Biochemist: The target is a glutaredoxin domain-containing protein from Microbacterium, and the binder is a nanobody, numbered sequentially along its chain.

Target: MSVVTVWTKPGCGPCAAVKTALTAAKVPFVERDLSAPDAAEDLKRFQRRGLASTPITEYSVKAVPGLLPSEIGEVIDLWRSDHHVEQT

Starting nanobody: QVQLVESGGGLVQAGGSLRLSCAASRSFDDFLAIGWYRQAPGKQRELVADIVNDRSINYADSVKGRFTIARDNAKNTAYLQMNSLKPEDTAVYYCNAIRLTKTAEVLWGQGTQVTVSS

This is the structural model for those sequences.
Amino acid sequence: MSVVTVWTKPGCGPCAAVKTALTAAKVPFVERDLSAPDAAEDLKRFQRRGLASTPITEYSVKAVPGLLPSEIGEVIDLWRSDHHVEQT
Amino acid sequence: QVQLVESGGGLVQAGGSLRLSCAASRSFDDFLAIGWYRQAPGKQRELVADIVNDRSINYADSVKGRFTIARDNAKNTAYLQMNSLKPEDTAVYYCNAIRLTKTAEVLWGQGTQVTVSS
């Protein structure tokens, strides 16, 4: 998985906040609708992990719920590490 | 509304140092990222340095080894230590932050001028 996925639903205000934050942080992402029929298996796999609602921000083995800056930041850190953004 | 206030800019001779400060009017607890951009006359605004998640630091290639970014969570302040300054570093420096709560806020300071003379 080479890009961040933001799992959303129609009318999800907090989902917009995550997308805005990733855009401002210059992290590319794709958006996927967790309520769409082709996401039924993804919804089940998230539910088994106790991830009940959107937004879910996913990259590699990480999937984090909601708007907590520390959790979103961990996804960004992992992405930057993988994509030759230098770290100190 | 959260505000960012820059300070520390000025005129300095080449080879000199400056320390820029960016004070936030709120706790850094909700800040996903904080950093510095600069814009020289006739050029696009460019990233100088940022900190994501109070850990992940990125520097522009042109400043690596000369500039150091840090954040002091107790003072809600970020710093850019600029050493070995060159005339090419002359620009307006802007503090930038991303605050993530129920919404995302992208914040910019008013800018502080840094002028490096030969």

How does it sit?

Structural biologist: CDR3 lays I98, L100 and A104 against the target's helix from A17 to A25. L32 in CDR1 and V52 in CDR2 rest on another helix, around the target's I76, where CDR2 also makes polar contacts with D77 and R80. All the structures and effects here are computed, with the interface scored in predicted models, and none is measured.

Biochemist: The first round swaps the nanobody's S to D at position 56. What happens?

Structural biologist: This CDR2 serine hydrogen-bonds to the target's R80. With aspartate, predicted binding is far weaker, and no reliable pose emerges. An acid might seem to suit arginine, but the target's D77 is also close and may repel it.

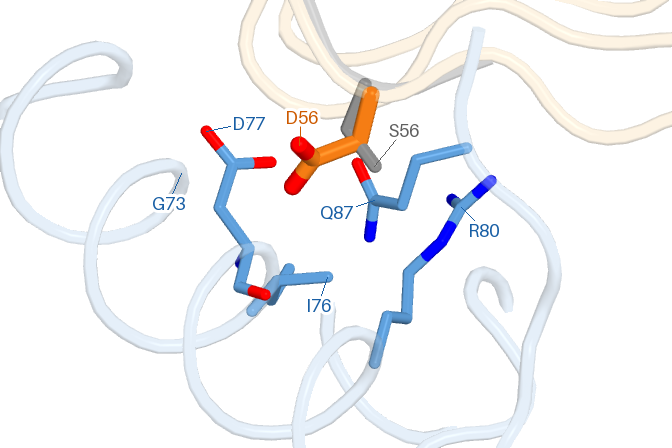
S to D at position 56, overlaid on the earlier pose near D77 and R80, with the old side chain gray, the new one orange and target residues blue. Each close-up shows one of several predicted models, with close polar atoms joined by dashes; a bond that most other predictions lack is treated as absent in the text.

Biochemist: What about D to Q at position 50?

Structural biologist: D50, also in CDR2, forms a salt bridge with the target's R80. The swap is computed to be strongly unfavorable, leaving the placement uncertain. Glutamine is longer and neutral, so it probably cannot replace that pairing.

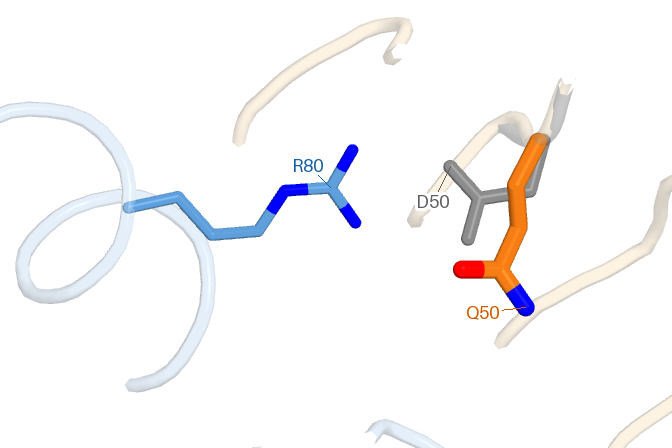
D to Q at position 50, overlaid on the earlier pose beside the target's R80.

Biochemist: And I to K at position 57?

Structural biologist: I57 in CDR2 only grazes the target's R80, E86 and Q87. The variant is expected to be a much stronger binder and becomes the baseline. Yet lysine makes no lasting target contact, and the nanobody's L100 loses its packing on the target's P69. The contacts don't explain the gain.

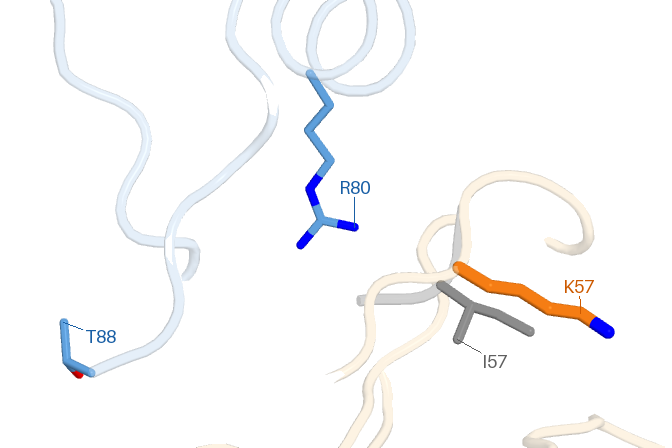
I to K at position 57, with the target's R80 and T88.

Biochemist: Next come D to E at position 50, N to L at 58, Y to P at 59 and T to N at 101, together.

Structural biologist: In CDR2, D50 pairs with the target's R80, N58 rests on V85, and Y59 has no consistent partner. T101 in CDR3 brushes the target's L67. The set is predicted to impair binding severely, with no dependable pose. Glutamate could misplace the charge, or proline could distort the backbone, but I can't single out a cause.

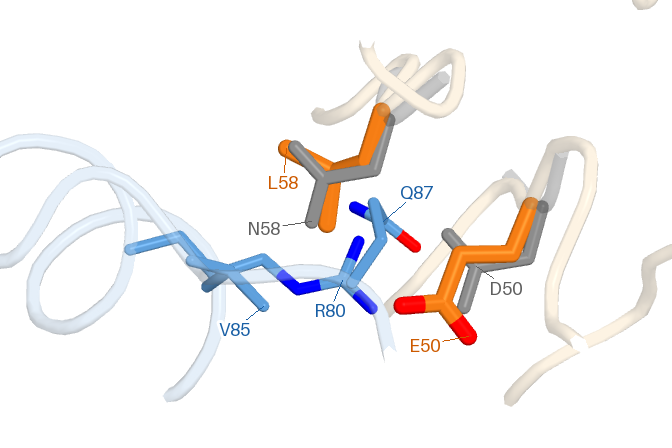
N to L at position 58 and D to E at 50, overlaid on the earlier pose near the target's R80, V85 and Q87.

Biochemist: How does S to W at position 56 fare?

Structural biologist: In this baseline, the serine lies against the target's D77 and hydrogen-bonds to both it and R80. Tryptophan is far inferior by the score, and the complex has no clear arrangement. Its large ring probably cannot fit where a small hydroxyl sits.

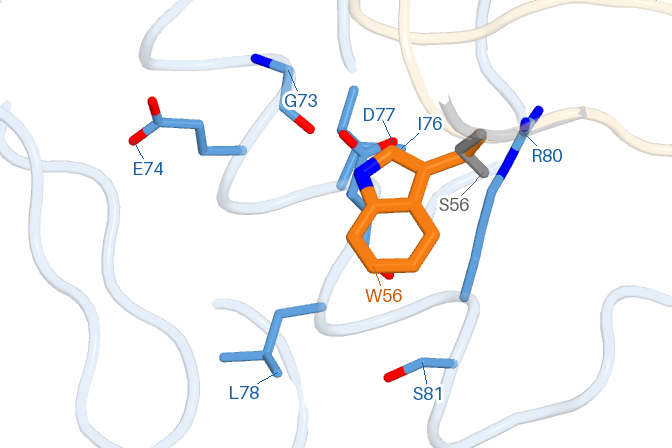
S to W at position 56, overlaid on the earlier pose near the target's G73, D77 and R80.

Biochemist: And N to A at position 53?

Structural biologist: N53 in CDR2 packs against the target's S70 and G73, hydrogen-bonding to D77 and the backbone of S70. Predicted binding is much weaker, without a trustworthy pose. Alanine's methyl cannot make those bonds, which may matter in this baseline.

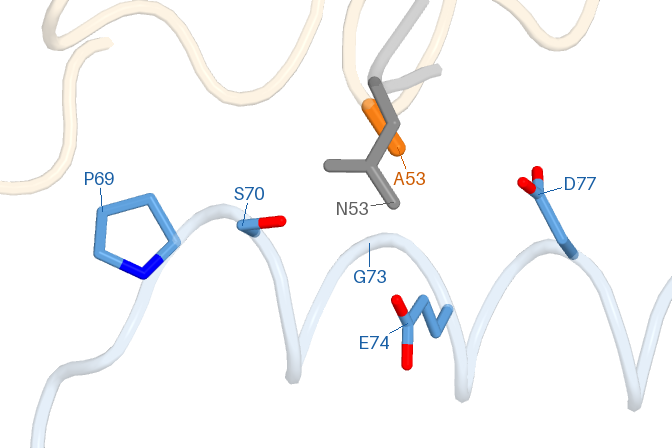
N to A at position 53, with the target's S70, G73 and D77.

Biochemist: Now take N to A at position 53 along with A to V at 33, N to W at 58 and K to Y at 102.

Structural biologist: N53 has those same bonds, and N58 rests on the target's V85. A33 in CDR1 has no regular partner, while K102 in CDR3 skims the target's A17 and L67. The combination is predicted to improve binding, and all four swaps enter the baseline.

W58 hydrogen-bonds to the backbone of the target's V85 and packs against Q87. The others touch lightly: V33 at A25, A53 at P69, S70 and G73, and Y102 at P14, A17 and L67. The nanobody's R55 gains a salt bridge with the target's E74, while S56 loses its bond to R80 and L100 its packing on I72. The new contacts may make up for losing the asparagine at 53, though no single swap can take the credit.

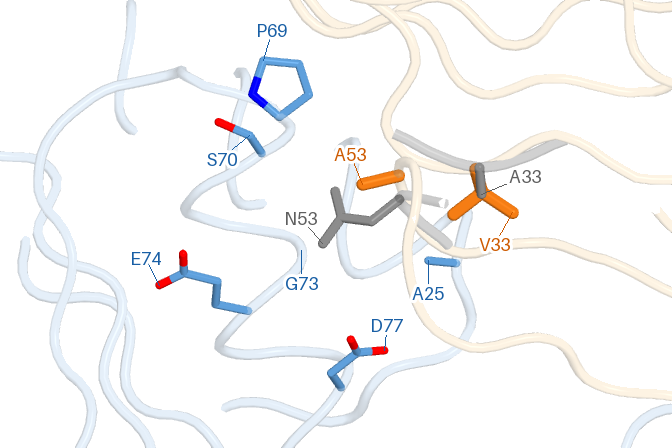
N to A at position 53 and A to V at 33, with the target's A25, S70, G73 and D77.

Biochemist: What does F to M at position 31 do?

Structural biologist: F31 in CDR1 just reaches the target's P69. Predicted binding is about the same, so the baseline stands. Methionine touches P69 just as lightly, suggesting that either hydrophobic side chain serves. The nanobody's R55 loses its salt bridge to E74 with no evident cost.

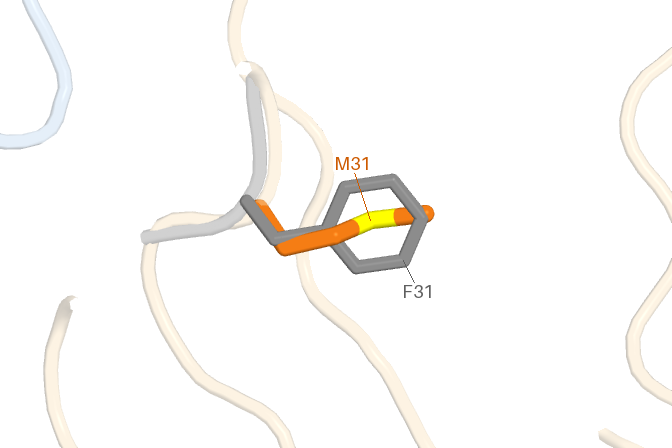
F to M at position 31, with no target residue close enough to draw.

Biochemist: Suppose we go back from W to N at position 58.

Structural biologist: The tryptophan bonds to the backbone of the target's V85 and lies against Q87. Reversal is computed to be roughly neutral, and the baseline keeps W58. Asparagine only brushes R80 and V85, so tryptophan's extra contacts seem dispensable, and it is unlikely to explain the earlier gain alone.

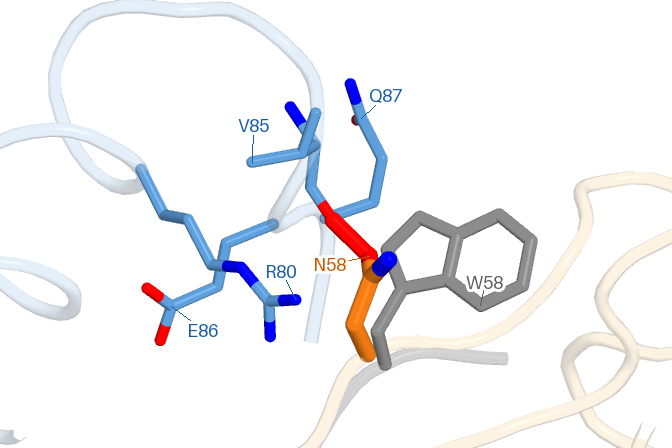
W to N at position 58, with the target's R80, V85 and Q87.

Biochemist: And W to N at position 58 combined with F to L at 28, F to I at 31 and V to Y at 52?

Structural biologist: W58 meets the target's V85 and Q87. In CDR1, F28 has no stable contact and F31 grazes P69, while V52 in CDR2 nestles against G73, I76 and R80. This variant is expected to be a far weaker binder, and its position is unresolved. Since the swap at 58 is neutral alone, I suspect tyrosine crowds the helix, but the CDR1 swaps could also contribute.

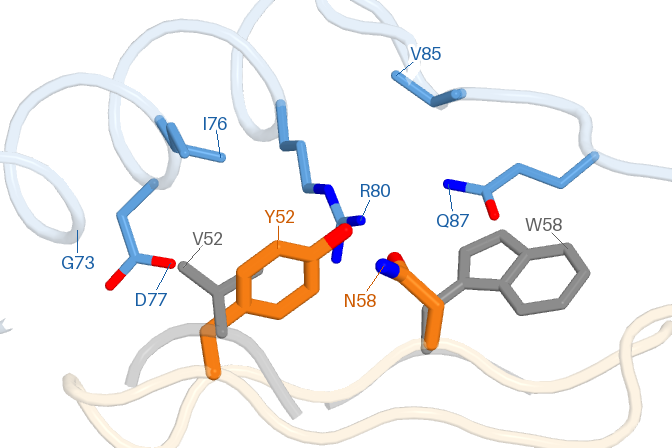
V to Y at position 52 and W to N at 58, overlaid on the earlier pose near the target's I76, R80 and V85.

Biochemist: What about D to I at position 30, L to G at 100, T to F at 101 and V to M at 106?

Structural biologist: L100 packs against the target's A17, A21 and L67. The rest make glancing contacts: D30 in CDR1 with P69, and T101 and V106 in CDR3 with L67 and A24, respectively. Together the swaps are computed to be highly unfavorable, yielding no credible pose. Glycine removes a hydrophobic side chain and loosens the loop, a plausible cause that this round doesn't isolate.

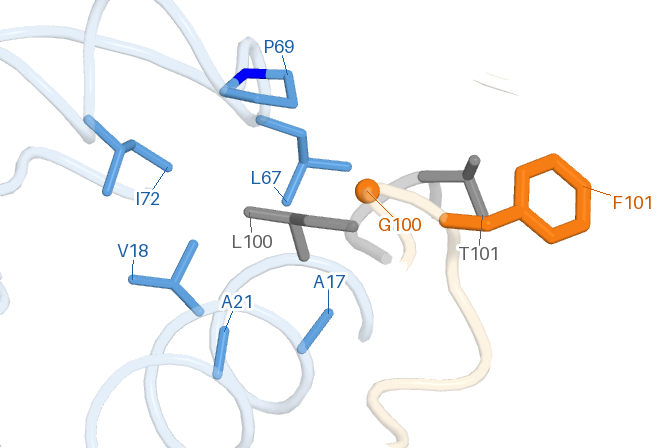
L to G at position 100 and T to F at 101, overlaid on the earlier pose near the target's A17, A21 and L67.

Biochemist: And V to A at position 106, by itself?

Structural biologist: The valine makes only slight contact with the target's A24. Alanine is inferior by the score, so valine stays. The shorter side chain no longer reliably reaches the target. Valine may help through that small contact or by supporting CDR3.

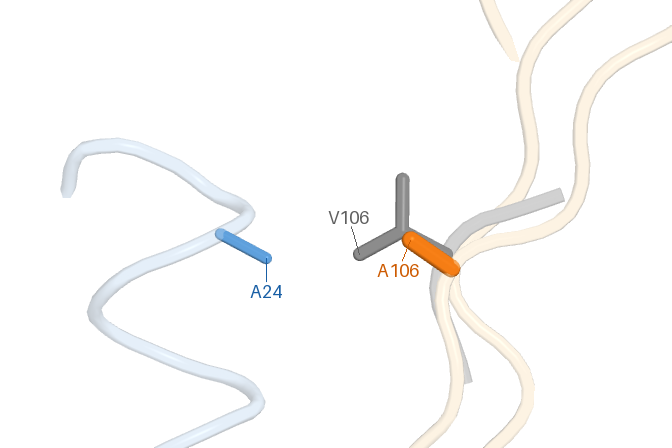
V to A at position 106, with the target's A24.

Biochemist: How about D to G at position 54?

Structural biologist: This CDR2 aspartate has no persistent target contact. Predicted binding is stronger, and G54 joins the baseline. Glycine has no partner either, so the contacts offer no direct explanation. It may ease the loop's turn, or help by removing an acid from a loop facing the target's E74 and D77.

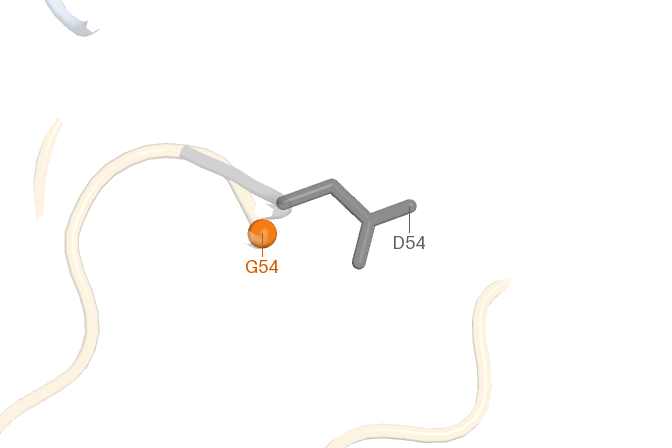
D to G at position 54, with no target residue close enough to draw.

Biochemist: What happens with S to I at position 56?

Structural biologist: The serine now hydrogen-bonds to the target's D77 through both backbone and side chain, and packs against D77 and Q87. Isoleucine is predicted to impair binding greatly. It still touches D77, but the bonds disappear. Elsewhere, the nanobody's W58 shifts from V85 to R80, L100 loses A21, and Y37 and V106 gain packing on K26 and A24. A branched hydrocarbon seems a poor substitute for a hydroxyl beside an acid.

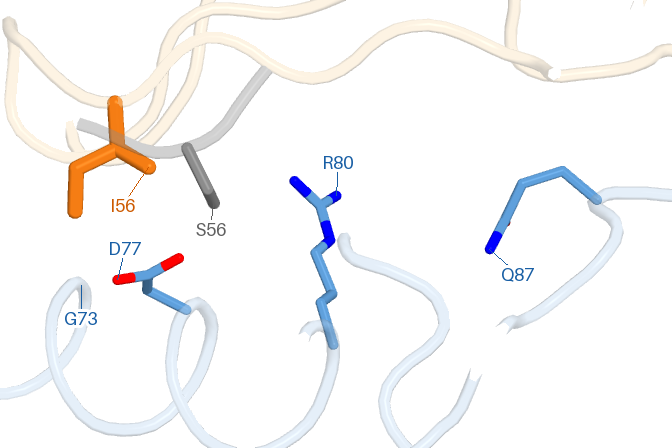
S to I at position 56, with the target's D77, R80 and Q87.

Biochemist: And S to R at position 56?

Structural biologist: It replaces the same serine bonded to the target's D77. The variant is expected to be a weaker binder, so serine remains. Arginine leans on D77 without a salt bridge or the old hydrogen bonds, while the nanobody's A53 gains packing on P69. Across all the swaps here, small size and hydrogen-bond geometry appear to matter more than complementary charge.

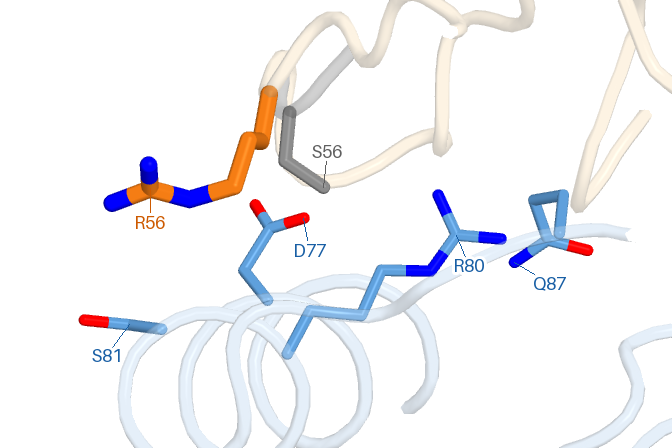
S to R at position 56, with the target's D77, R80 and Q87.

Biochemist: What about Y to Q at position 59?

Structural biologist: Y59 in CDR2 now rests on the target's T88. Predicted binding is essentially unchanged, and the baseline holds. Glutamine packs against Q87 and makes a backbone hydrogen bond to it, and the nanobody's A53 again picks up P69. This looks like an even trade of contacts along the target's tail.

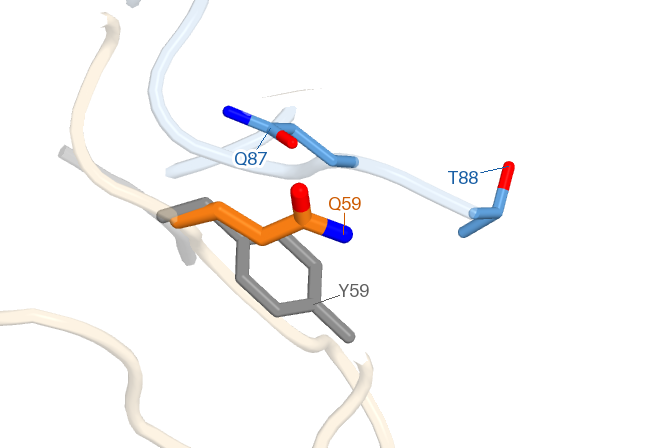
Y to Q at position 59, with the target's Q87 and T88.

Biochemist: Which design is best overall?

Structural biologist: The one carrying V33, A53, G54, K57, W58 and Y102. It is expected to be a much stronger binder than the start, and its interface is confidently modelled.

Final nanobody: QVQLVESGGGLVQAGGSLRLSCAASRSFDDFLVIGWYRQAPGKQRELVADIVAGRSKWYADSVKGRFTIARDNAKNTAYLQMNSLKPEDTAVYYCNAIRLTYTAEVLWGQGTQVTVSS

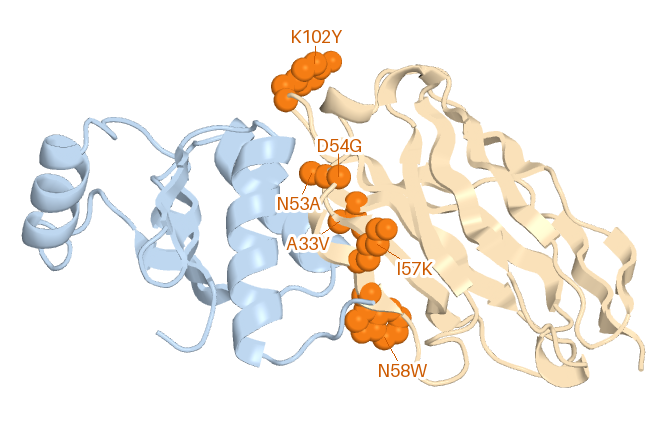
The whole final complex, with the target pale blue, the nanobody pale orange and side chains that differ from the start as orange spheres.

Biochemist: So what does this target want from a binder?

Structural biologist: The predictions favor hydrophobic packing on two helices, with closely fitted polar contacts alongside. The nanobody's I98, L100 and A104 cover the target's alanine-rich stretch from A17 to A25, and L32 and V52 cover the area around I76, though none of these is changed alone. Valine is preferred to alanine at 106.

The clearest preferences are a short acid at binder position 50 for the target's R80, and a small hydroxyl at 56 for D77. At the edges, the nanobody's R55, Y37 and K64 meet the target's E74, K26 and E86, respectively. Lysine at 57 and glycine at 54 are favored without steady contact, while 31, 58 and 59 allow some variation.

The predictions argue against neutralizing position 50, putting bulk or charge at 56, or removing N53 without accompanying changes. More tentatively, they discourage a large ring at 52 or glycine at 100.